# Designing a minibinder for a bacterial AMIN domain-containing protein

An arginine on one strand of the target lies between an alanine and two acidic side chains of the starting binder, pairing a charged tip with a hydrocarbon stem that can be packed against. The target is a bacterial AMIN domain-containing protein, possibly just one domain of it, and the binder has 65 residues.

Target sequence: MRRLGLSLMAAAMMLATPTLAHRGHGGLTVVVIDPATGGVTVTHRFAAHDVEPALVTVAPDAQPTLDDPAAVSALEAHLDRRFRLEVNGERIDLDHEETDLAGDNIRVDFAGTGTAGGAVRTVRVDLDFFPGVHDDQEQQVNIRAAGVTRTVVFRPGSPAQTVVFTR

Starting binder: SLFRGRPFDPGLSDEGAEEFEELEFQEMMVLNEEPDPEERERLVKELDDMMEAILERARRERAAQ

The predicted pose of the binder on its target:
């Protein structure tokens, strides 16, 4: 779109426009389940600039920037409240483990434990992090157990989704 | 492409899957943030090639077991 070089102001305006379909807003959540131990980890990754507009609502008592530790703490609690996980019908209680702010991105880690020693048959996820911030917000969820990954995608208002791991 | 909302059974170790998922996230960032369509396509192809190499390595490792 910016290849004609004649209109410097037009090129600059085109670079600023958010209307390109493939310039979306999204993140990646990874759920790892260890069937032998029942251990579960959940990692949420986002671009910082997709998250910071949500901080106005998520962290109303803090500055809306990931530079403010209070905003980061509010975000962590918010992600915990807006993410639900069941493995074989059992609700997994997740606790925050770590947050990594690397450059333009944020990674928030959680861990929990379910029943040990059984094959993973079903996993149910319910996720809605930033309703009303970006209409095209997507969160891809990869669920990995015993070397097998199943992937689902959530958009604002998506209902809970269940994936099956049995043959 | 392989990860576009479909069930995917790559047979990766935990370490291989983490490496793959990091590349998946980087590809999302390119798709969402790179404004130049030629550079975007180049970076996506580079990332896709790296992800395919991880899958090929895993296939060879499983065949050797």
């Amino acid at each position: 779109m910016r290849r004609l070089g004649l209109s410097l102001m037009a090129a600059a305006m085109m670079l600023a426009t958010p209307t390109l379909a493939h310039r979306g807003h999204g993140g990646l959540t990874v759920v790892v389940i260890d069937p032998a131990t029942g251990g579960v980890t959940v990692t949420h990754r986002f671009a910082a600039h997709d998250v910071e507009p949500a901080l106005v609502t998520v962290a109303p008592d803090a500055q809306p920037t990931l530079d403010d530790p209070a905003a980061v703490s509010a975000l962590e609690a918010h992600l915990d409240r807006r993410f639900r996980l069941e493995v074989n019908g059992e609700r997994i209680d997740l606790d925050h483990e770590e947050t990594d702010l690397a450059g333009d991105n944020i990674r928030v880690d959680f861990a929990g434990t379910g029943t040990a020693g059984g094959a993973v048959r079903t996993v149910r996820v319910d996720l809605d992090f930033f309703p009303g911030v970006h209409d095209d917000q997507e969160q891809q969820v990869n669920i990995r157990a015993a070397g097998v990954t199943r992937t689902v995608v959530f958009r604002p208002g998506s209902p809970a989704q269940t994936v099956v791991f049995t043959r | 492409s392989l990860f576009r909302g479909r069930p995917f059974d790559p047979g990766l170790s935990d370490e291989g899957a983490e490496e793959f998922e990091e590349l998946e996230f980087q590809e999302m960032m390119v798709l969402n943030e790179e404004p130049d369509p030629e550079e975007r396509e180049r970076l996506v192809k580079e990332l896709d090639d790296m992800m395919e190499a991880i899958l090929e390595r895993a296939r060879r490792e499983r065949a050797a077991q």

All structures and binding outcomes here are computed predictions, with no assay behind them.

That arginine is the target's Arg144. The binder's first helix runs past it and over the target's Leu28, Arg45 and Asn142, while its N-terminal segment follows the target's strand around Thr149. Mutations always refer to the binder, and each design is built on and compared with the incumbent, the best design so far.

## The N-terminal segment

Relative to the starting binder, F3K makes the predicted interaction neither stronger nor weaker. The binder's Phe3, in a loop, only grazes the target's Thr151, and lysine does little more, brushing Thr151 and Gln140. Binder Asn32 also loses its packing on the target's Gly24. The incumbent stays.

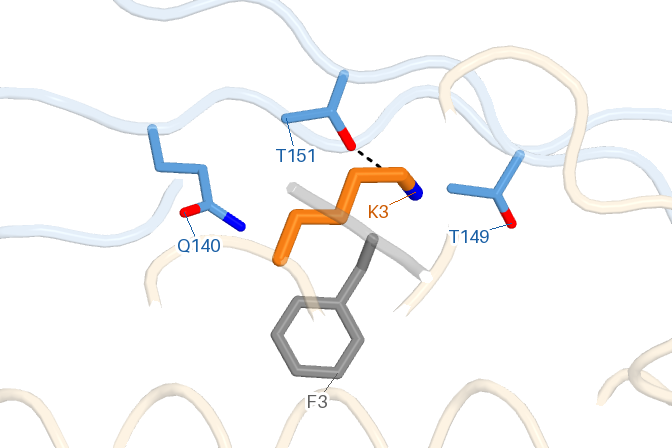
F3K near the target's Gln140, Thr149 and Thr151, with the old side chain gray, the new one orange and target residues blue. The close-ups each come from a single predicted structure, whose polar contacts are dashed; the discussion ignores those that don't recur across predictions.

With P7E, predicted binding is unchanged. The binder's Pro7 rests on the target's Arg150; glutamate keeps that contact, adds a salt bridge to it and reaches Val148. An exposed ion pair may be worth little, or may be offset by binder Glu33 now lying near the like charge of the target's Asp50. Proline stays.

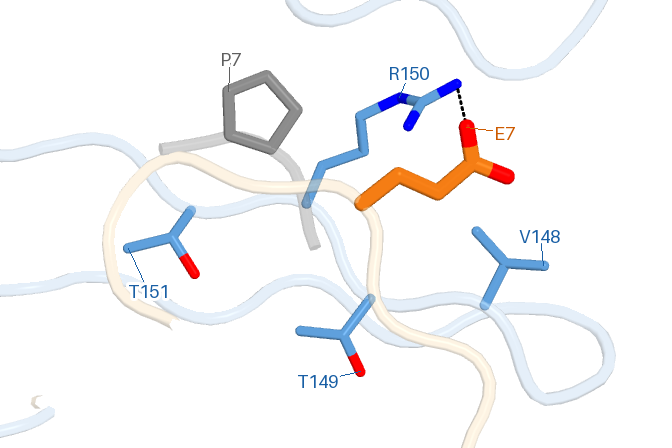
P7E beside the target's Val148, Thr149, Arg150 and Thr151.

D9T modifies the binder's short strand, and its predicted affinity rises. Asp9 lies against the target's Val148, whereas Thr9 makes a backbone-to-backbone hydrogen bond with the target's Thr149. Threonine is branched at its β-carbon and favors an extended backbone far more than aspartate does, which plausibly helps the strands pair. This design becomes the incumbent.

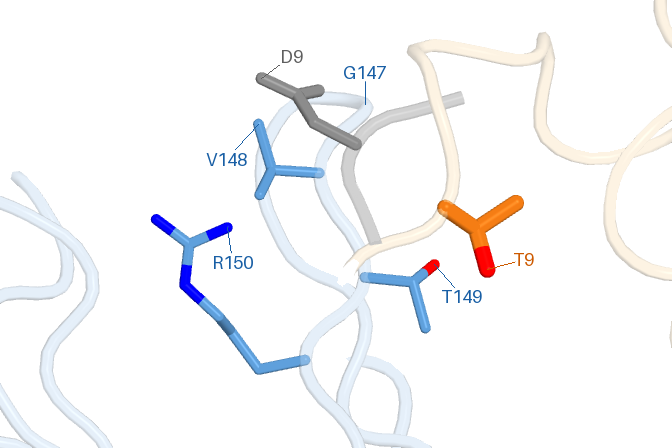
D9T alongside the target's Gly147, Val148, Thr149 and Arg150.

## The helices

The modelled grip of the E39L+R40K design loosens. Both positions are in the binder's second helix, and position 39 has no lasting target contact as either residue. Arg40 packs and hydrogen-bonds against the target's His22; lysine does neither, and the binder shifts. Losing the broad guanidinium group is a likely cause, though it is not tested alone. Neither mutation is kept.

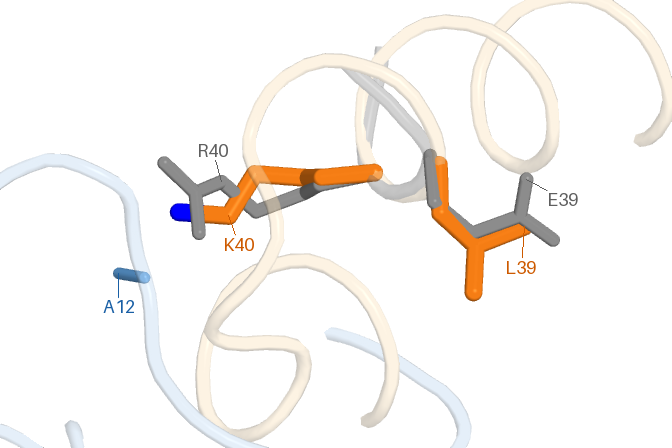
E39L+R40K near the target's Ala12, with the old binder laid onto the new pose.

E21I+E22L leaves the predicted hold far looser than the incumbent's. In the binder's first helix, Glu21 packs on the target's Val30 and pairs with Arg144, while Glu22 pairs with the target's Arg45. Hydrocarbon side chains can form neither salt bridge, and the design cannot be placed on the target with confidence. Removing both charges beside these arginines probably explains the drop, and the pair is discarded.

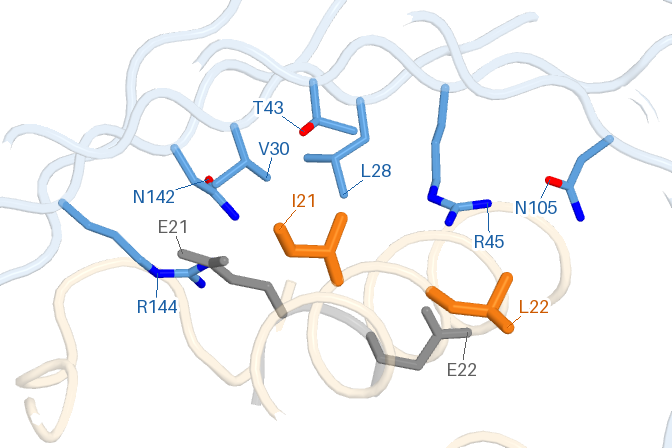
E21I+E22L among target residues including Leu28, Val30, Arg45 and Arg144.

F25I makes the predicted interaction much weaker. The binder's Phe25, also in the first helix, spreads across the target's Leu28, Arg45, Phe46 and Asn105. Isoleucine retains only Arg45. Binder Met29 picks up Asn105, but the salt bridges from binder Asp14 and Glu22 disappear, as does Met28's packing on the target's Gln140. A broad, flat ring seems to seat the whole helix, and phenylalanine stays.

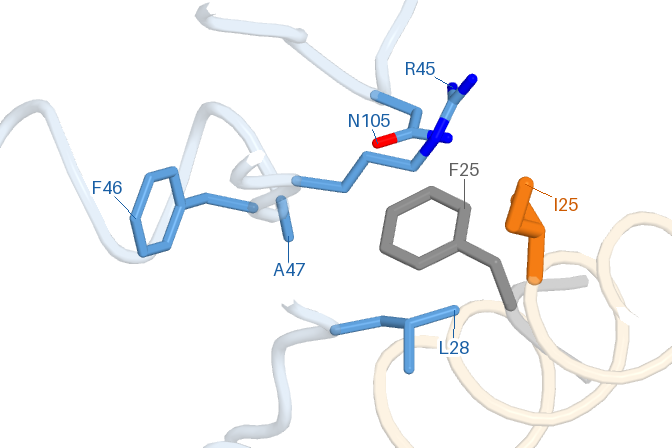
F25I against the target's Leu28, Arg45, Phe46, Ala47 and Asn105.

With E24D+L31K, predicted binding deteriorates sharply. The binder's Glu24 hydrogen-bonds to the target's Gln140 and Asn142, but the shorter aspartate reaches only Gln140. Binder Leu31 skims the target's His22 and Arg23, and lysine makes no stable contact. The pose moves, and binder Met28 comes off the target's Leu28 and Gln140. Lost reach at position 24 may contribute, as may a positive charge near Arg23. Both mutations are dropped.

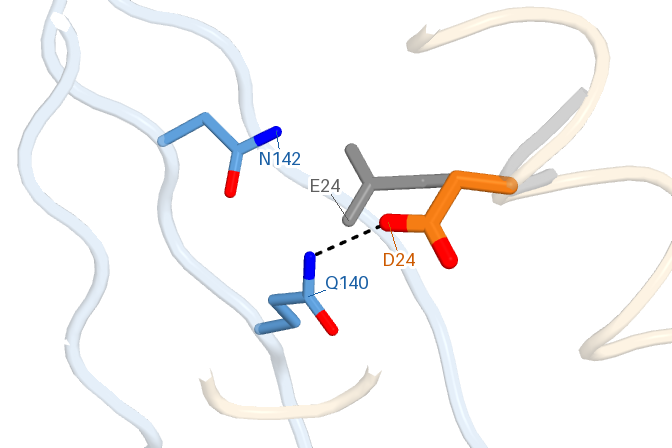
E24D by the target's Gln140 and Asn142, with the old binder laid onto the new pose.

## The strand pairing and the Leu28 patch

P10Y+F25W modifies both strand and helix, and computed affinity rises. The binder's Pro10 hardly meets the target's Gly147. Tyr10 packs on the target's Thr149, pairs with its backbone and hydrogen-bonds to Asn142; unlike proline, it has a backbone NH to offer a neighboring strand. The pairing extends, with binder Phe8 bonding to the target's Thr151 and binder Leu12 to Gly147, while Thr9 settles on the target's Arg150.

Meanwhile, the binder's Trp25 keeps the phenylalanine's contacts and adds the target's Gly27, where the lack of a side chain leaves room for a larger ring. Either mutation could account for the gain, and both pass into the new incumbent.

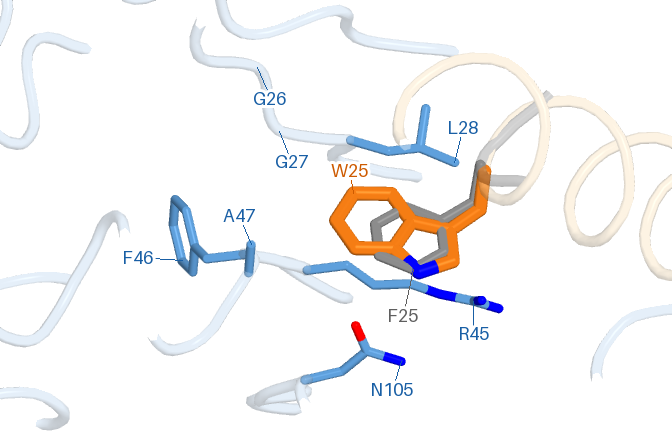
F25W over target residues including Gly27, Leu28, Arg45, Phe46 and Asn105, with the old binder laid onto the new pose.

The predicted grip of W25Y+E33N neither tightens nor loosens. The binder's Tyr25 gives up the target's Gly27 but still covers Leu28 and Arg45, and it hydrogen-bonds to Asn105 and the Phe46 backbone. Binder Asn33 keeps the glutamate's hydrogen bond to the target's His49 and adds one to Arg23, while losing the packing on His22 and His49. In this shifted pose, polar contacts may make up for lost packing. The incumbent stays.

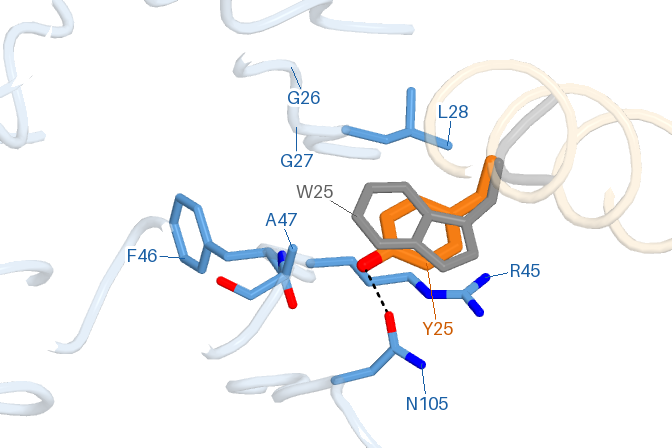
W25Y over target residues including Gly27, Leu28, Arg45, Phe46 and Asn105.

## The ends of the interface and the Arg144 region

E21M+Q26E+N32L+M50L leaves the predicted hold looser. The binder's Met21 still touches the target's Val30 but cannot pair with Arg144. Binder Leu32 packs on the target's Gly24 and Gly26, without the backbone hydrogen bonds that Asn32 makes along His22 to Gly24. Positions 26 and 50 stay clear of the target throughout.

The binder shifts, and although its Glu18 finds the target's Arg107, its Phe8 and Thr9 lose their bonds to Thr151 and Arg150. No single mutation can be blamed, and none is kept.

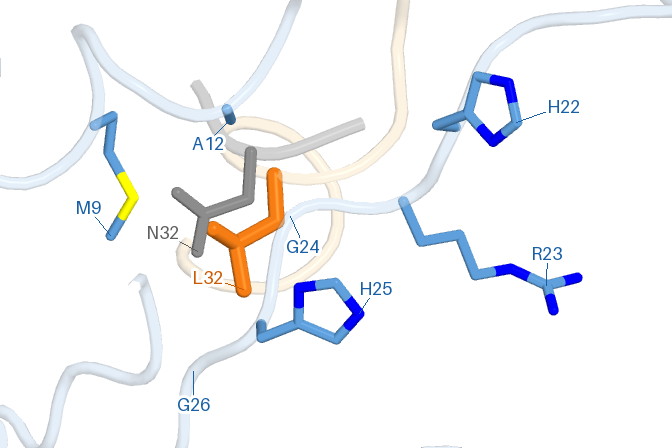
N32L beside the target's His22, Arg23, Gly24, His25 and Gly26.

F8R makes the modelled interaction neither stronger nor weaker. The binder's Phe8 holds the target's Thr151 through its backbone. In a shifted pose, Arg8 instead pairs with and packs on Thr149, while hydrogen-bonding to Thr151, and binder Arg4 gains a salt bridge to the target's Glu138. The ring appears dispensable while the backbone stays engaged. The incumbent is retained.

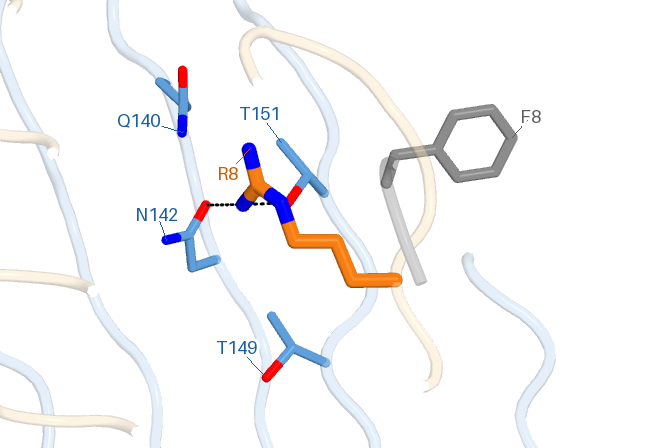
F8R near the target's Gln140, Asn142, Thr149 and Thr151, with the old binder laid onto the new pose.

With G11I+E21D+E24Q+E33L, predicted binding improves. The binder's Asp21 preserves the contacts with the target's Val30 and Arg144 and adds a hydrogen bond to Asn142. Binder Gln24 has the length of glutamate and keeps its bonds to Gln140 and Asn142, so charge appears unnecessary there. Binder Leu33 trades the His22 contact and the hydrogen bond to His49 for packing on the target's His49 and Asp104, and removes a negative charge from that acidic neighborhood.

Binder Ile11, like the glycine before it, scarcely contacts the target, though it may stiffen the strand. As the pose adjusts, binder Arg4 pairs with the target's Glu138 and Phe8 sits more closely on Thr151. The credit is shared, and all four mutations enter the incumbent.

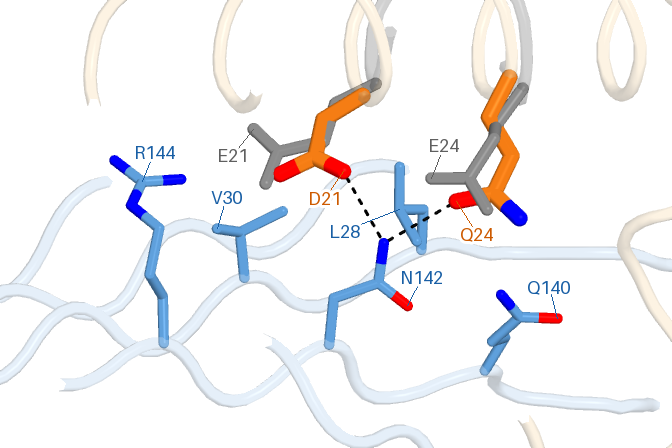
E21D+E24Q facing the target's Leu28, Val30, Gln140, Asn142 and Arg144.

M28W+E34D modifies the first helix and the following loop, and predicted affinity falls. The binder's Met28 fits against the target's Gly27, Leu28 and Gln140. Tryptophan lies instead along Gly24 to Gly26, hydrogen-bonding to the Gly26 backbone, perhaps because it is too bulky for the methionine's place. Binder Asp34 loses a faint contact with the target's His22. The binder's Gln24 also releases Gln140, its Arg4 releases Glu138, and its Arg40 approaches the like-charged Arg23 of the target. Both mutations are set aside.

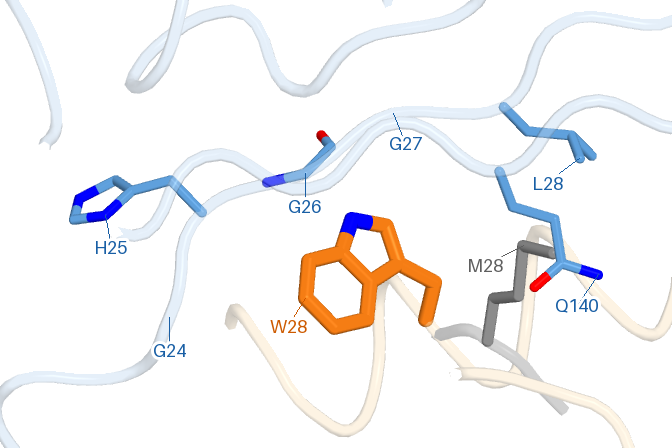
M28W beside the target's Gly24 to Leu28 and Gln140.

## The N-terminal loop and the polar rim

The predicted grip of the F3S design loosens. By now the binder's Phe3 makes a backbone hydrogen bond to the target's Gln140, whereas Ser3 has no persistent contact. Farther away, binder Met28, Leu31 and Asn32 lose contacts with the target's Gly27 and Gly24. Since lysine is tolerated in the starting binder, a large side chain may help position this loop, but the contacts do not explain the distant losses. Phenylalanine stays.

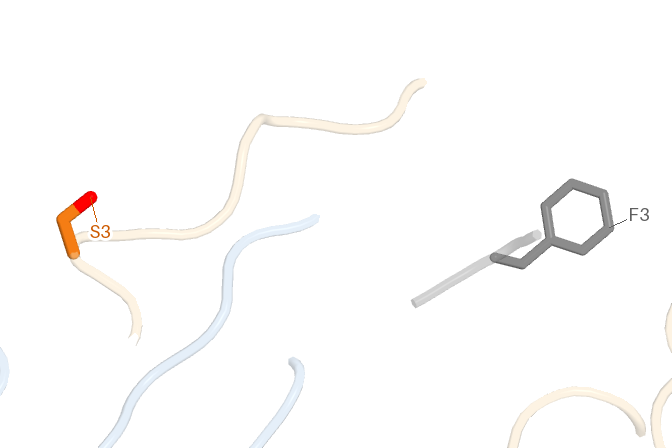
F3S, with the old binder laid onto the new pose and no target residue close enough to draw.

R4H+T9A+Q24S+E34D leaves the computed hold much looser. The binder's His4 loses the salt bridge to the target's Glu138, and Ala9 gives up threonine's hydrogen bond and packing with Arg150. Binder Ser24 still bonds to the target's Gln140 and Asn142 and touches Leu28, while Asp34 moves against the target's Arg23. In the altered pose, binder Phe20 gains packing around the target's Thr149, but Phe8 detaches from Thr151. Fraying of the N-terminal segment is a plausible cause, though no mutation is isolated. The set is dropped.

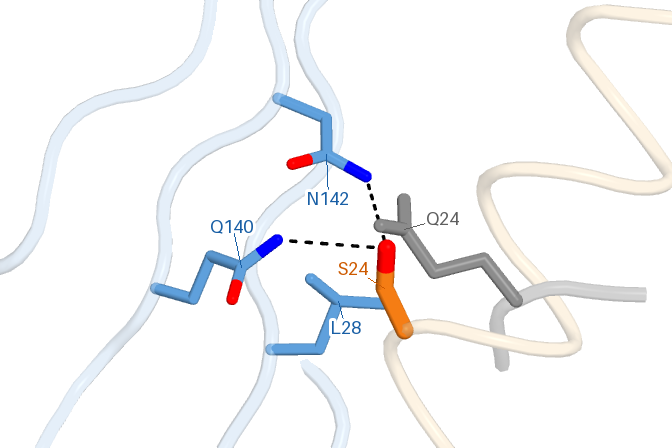
Q24S near the target's Leu28, Gln140 and Asn142.

F8M+E22R makes the predicted interaction neither stronger nor weaker. The binder's Met8 loses the packing on the target's Thr151 but keeps the backbone bonds. Binder Arg22 forfeits the salt bridge to the target's Arg45, and the links from binder Asp14 to Arg144 and Gln24 to Gln140 also lapse. Tolerance of this charge reversal suggests that position 21 matters more in the earlier E21I+E22L result. The incumbent stands.

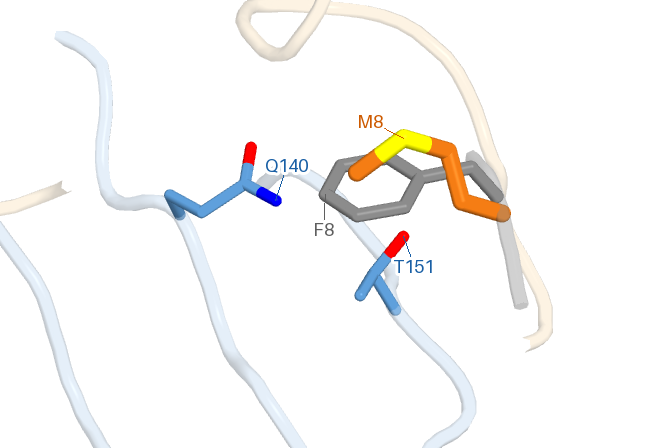
F8M near the target's Gln140 and Thr151.

With L31F+E34Q, predicted binding holds steady. The binder's Phe31 keeps leucine's backbone pairing with the target's Gly24 but loses the bond to His22, and Gln34 only brushes His22, as glutamate does. Binder Arg4 and Met28 lose contact with the target's Glu138 and Gly27 at no evident net cost. Neither new side chain finds a partner to pack on, and neither is adopted.

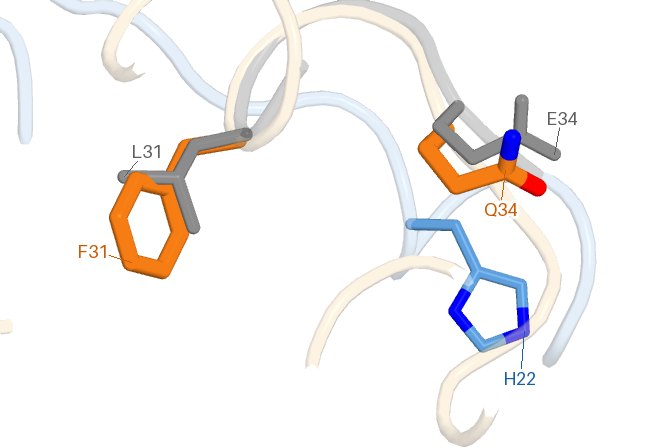
L31F+E34Q beside the target's His22.

## The whole interface

The best design carries D9T+P10Y+G11I+E21D+E24Q+F25W+E33L. It is predicted to bind far better than the starting binder, with a confidently modelled interface.

Final binder: SLFRGRPFTYILSDEGAEEFDELQWQEMMVLNLEPDPEERERLVKELDDMMEAILERARRERAAQ

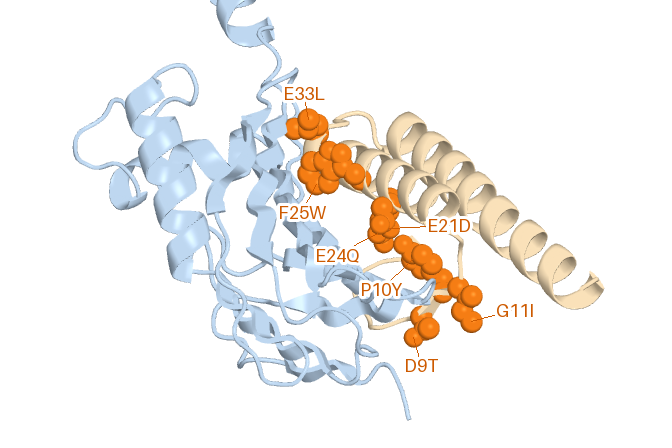
The final complex, with the target pale blue, the binder pale orange and side chains that differ from the start as orange spheres.

The predictions favor a binder that pairs its backbone with the target's Gly147 to Thr151. Threonine at binder position 9 helps on its own, and tyrosine at 10 and isoleucine at 11 arrive in improving combinations. Position 8 accepts varied side chains, while position 3 does better with phenylalanine than with serine.

On the helix, they favor an aromatic ring at binder position 25 over the target's Leu28 and Arg45, an acid at 21 facing Arg144, and a polar side chain at 24 that bridges Gln140 and Asn142. Flexible methionine suits position 28, leucine fits at 33 against the target's His49, and Asn32 and Arg40 are worth preserving near the target's His22 to Gly26 stretch. The acid at 22 appears optional.

The clearest thing to avoid is replacing the ring at 25 with a smaller aliphatic group such as isoleucine. Hydrophobic residues at 21, shortened side chains at 24, tryptophan at 28 and alanine at 9 also call for caution, although each appears only alongside other mutations in designs predicted to bind more weakly.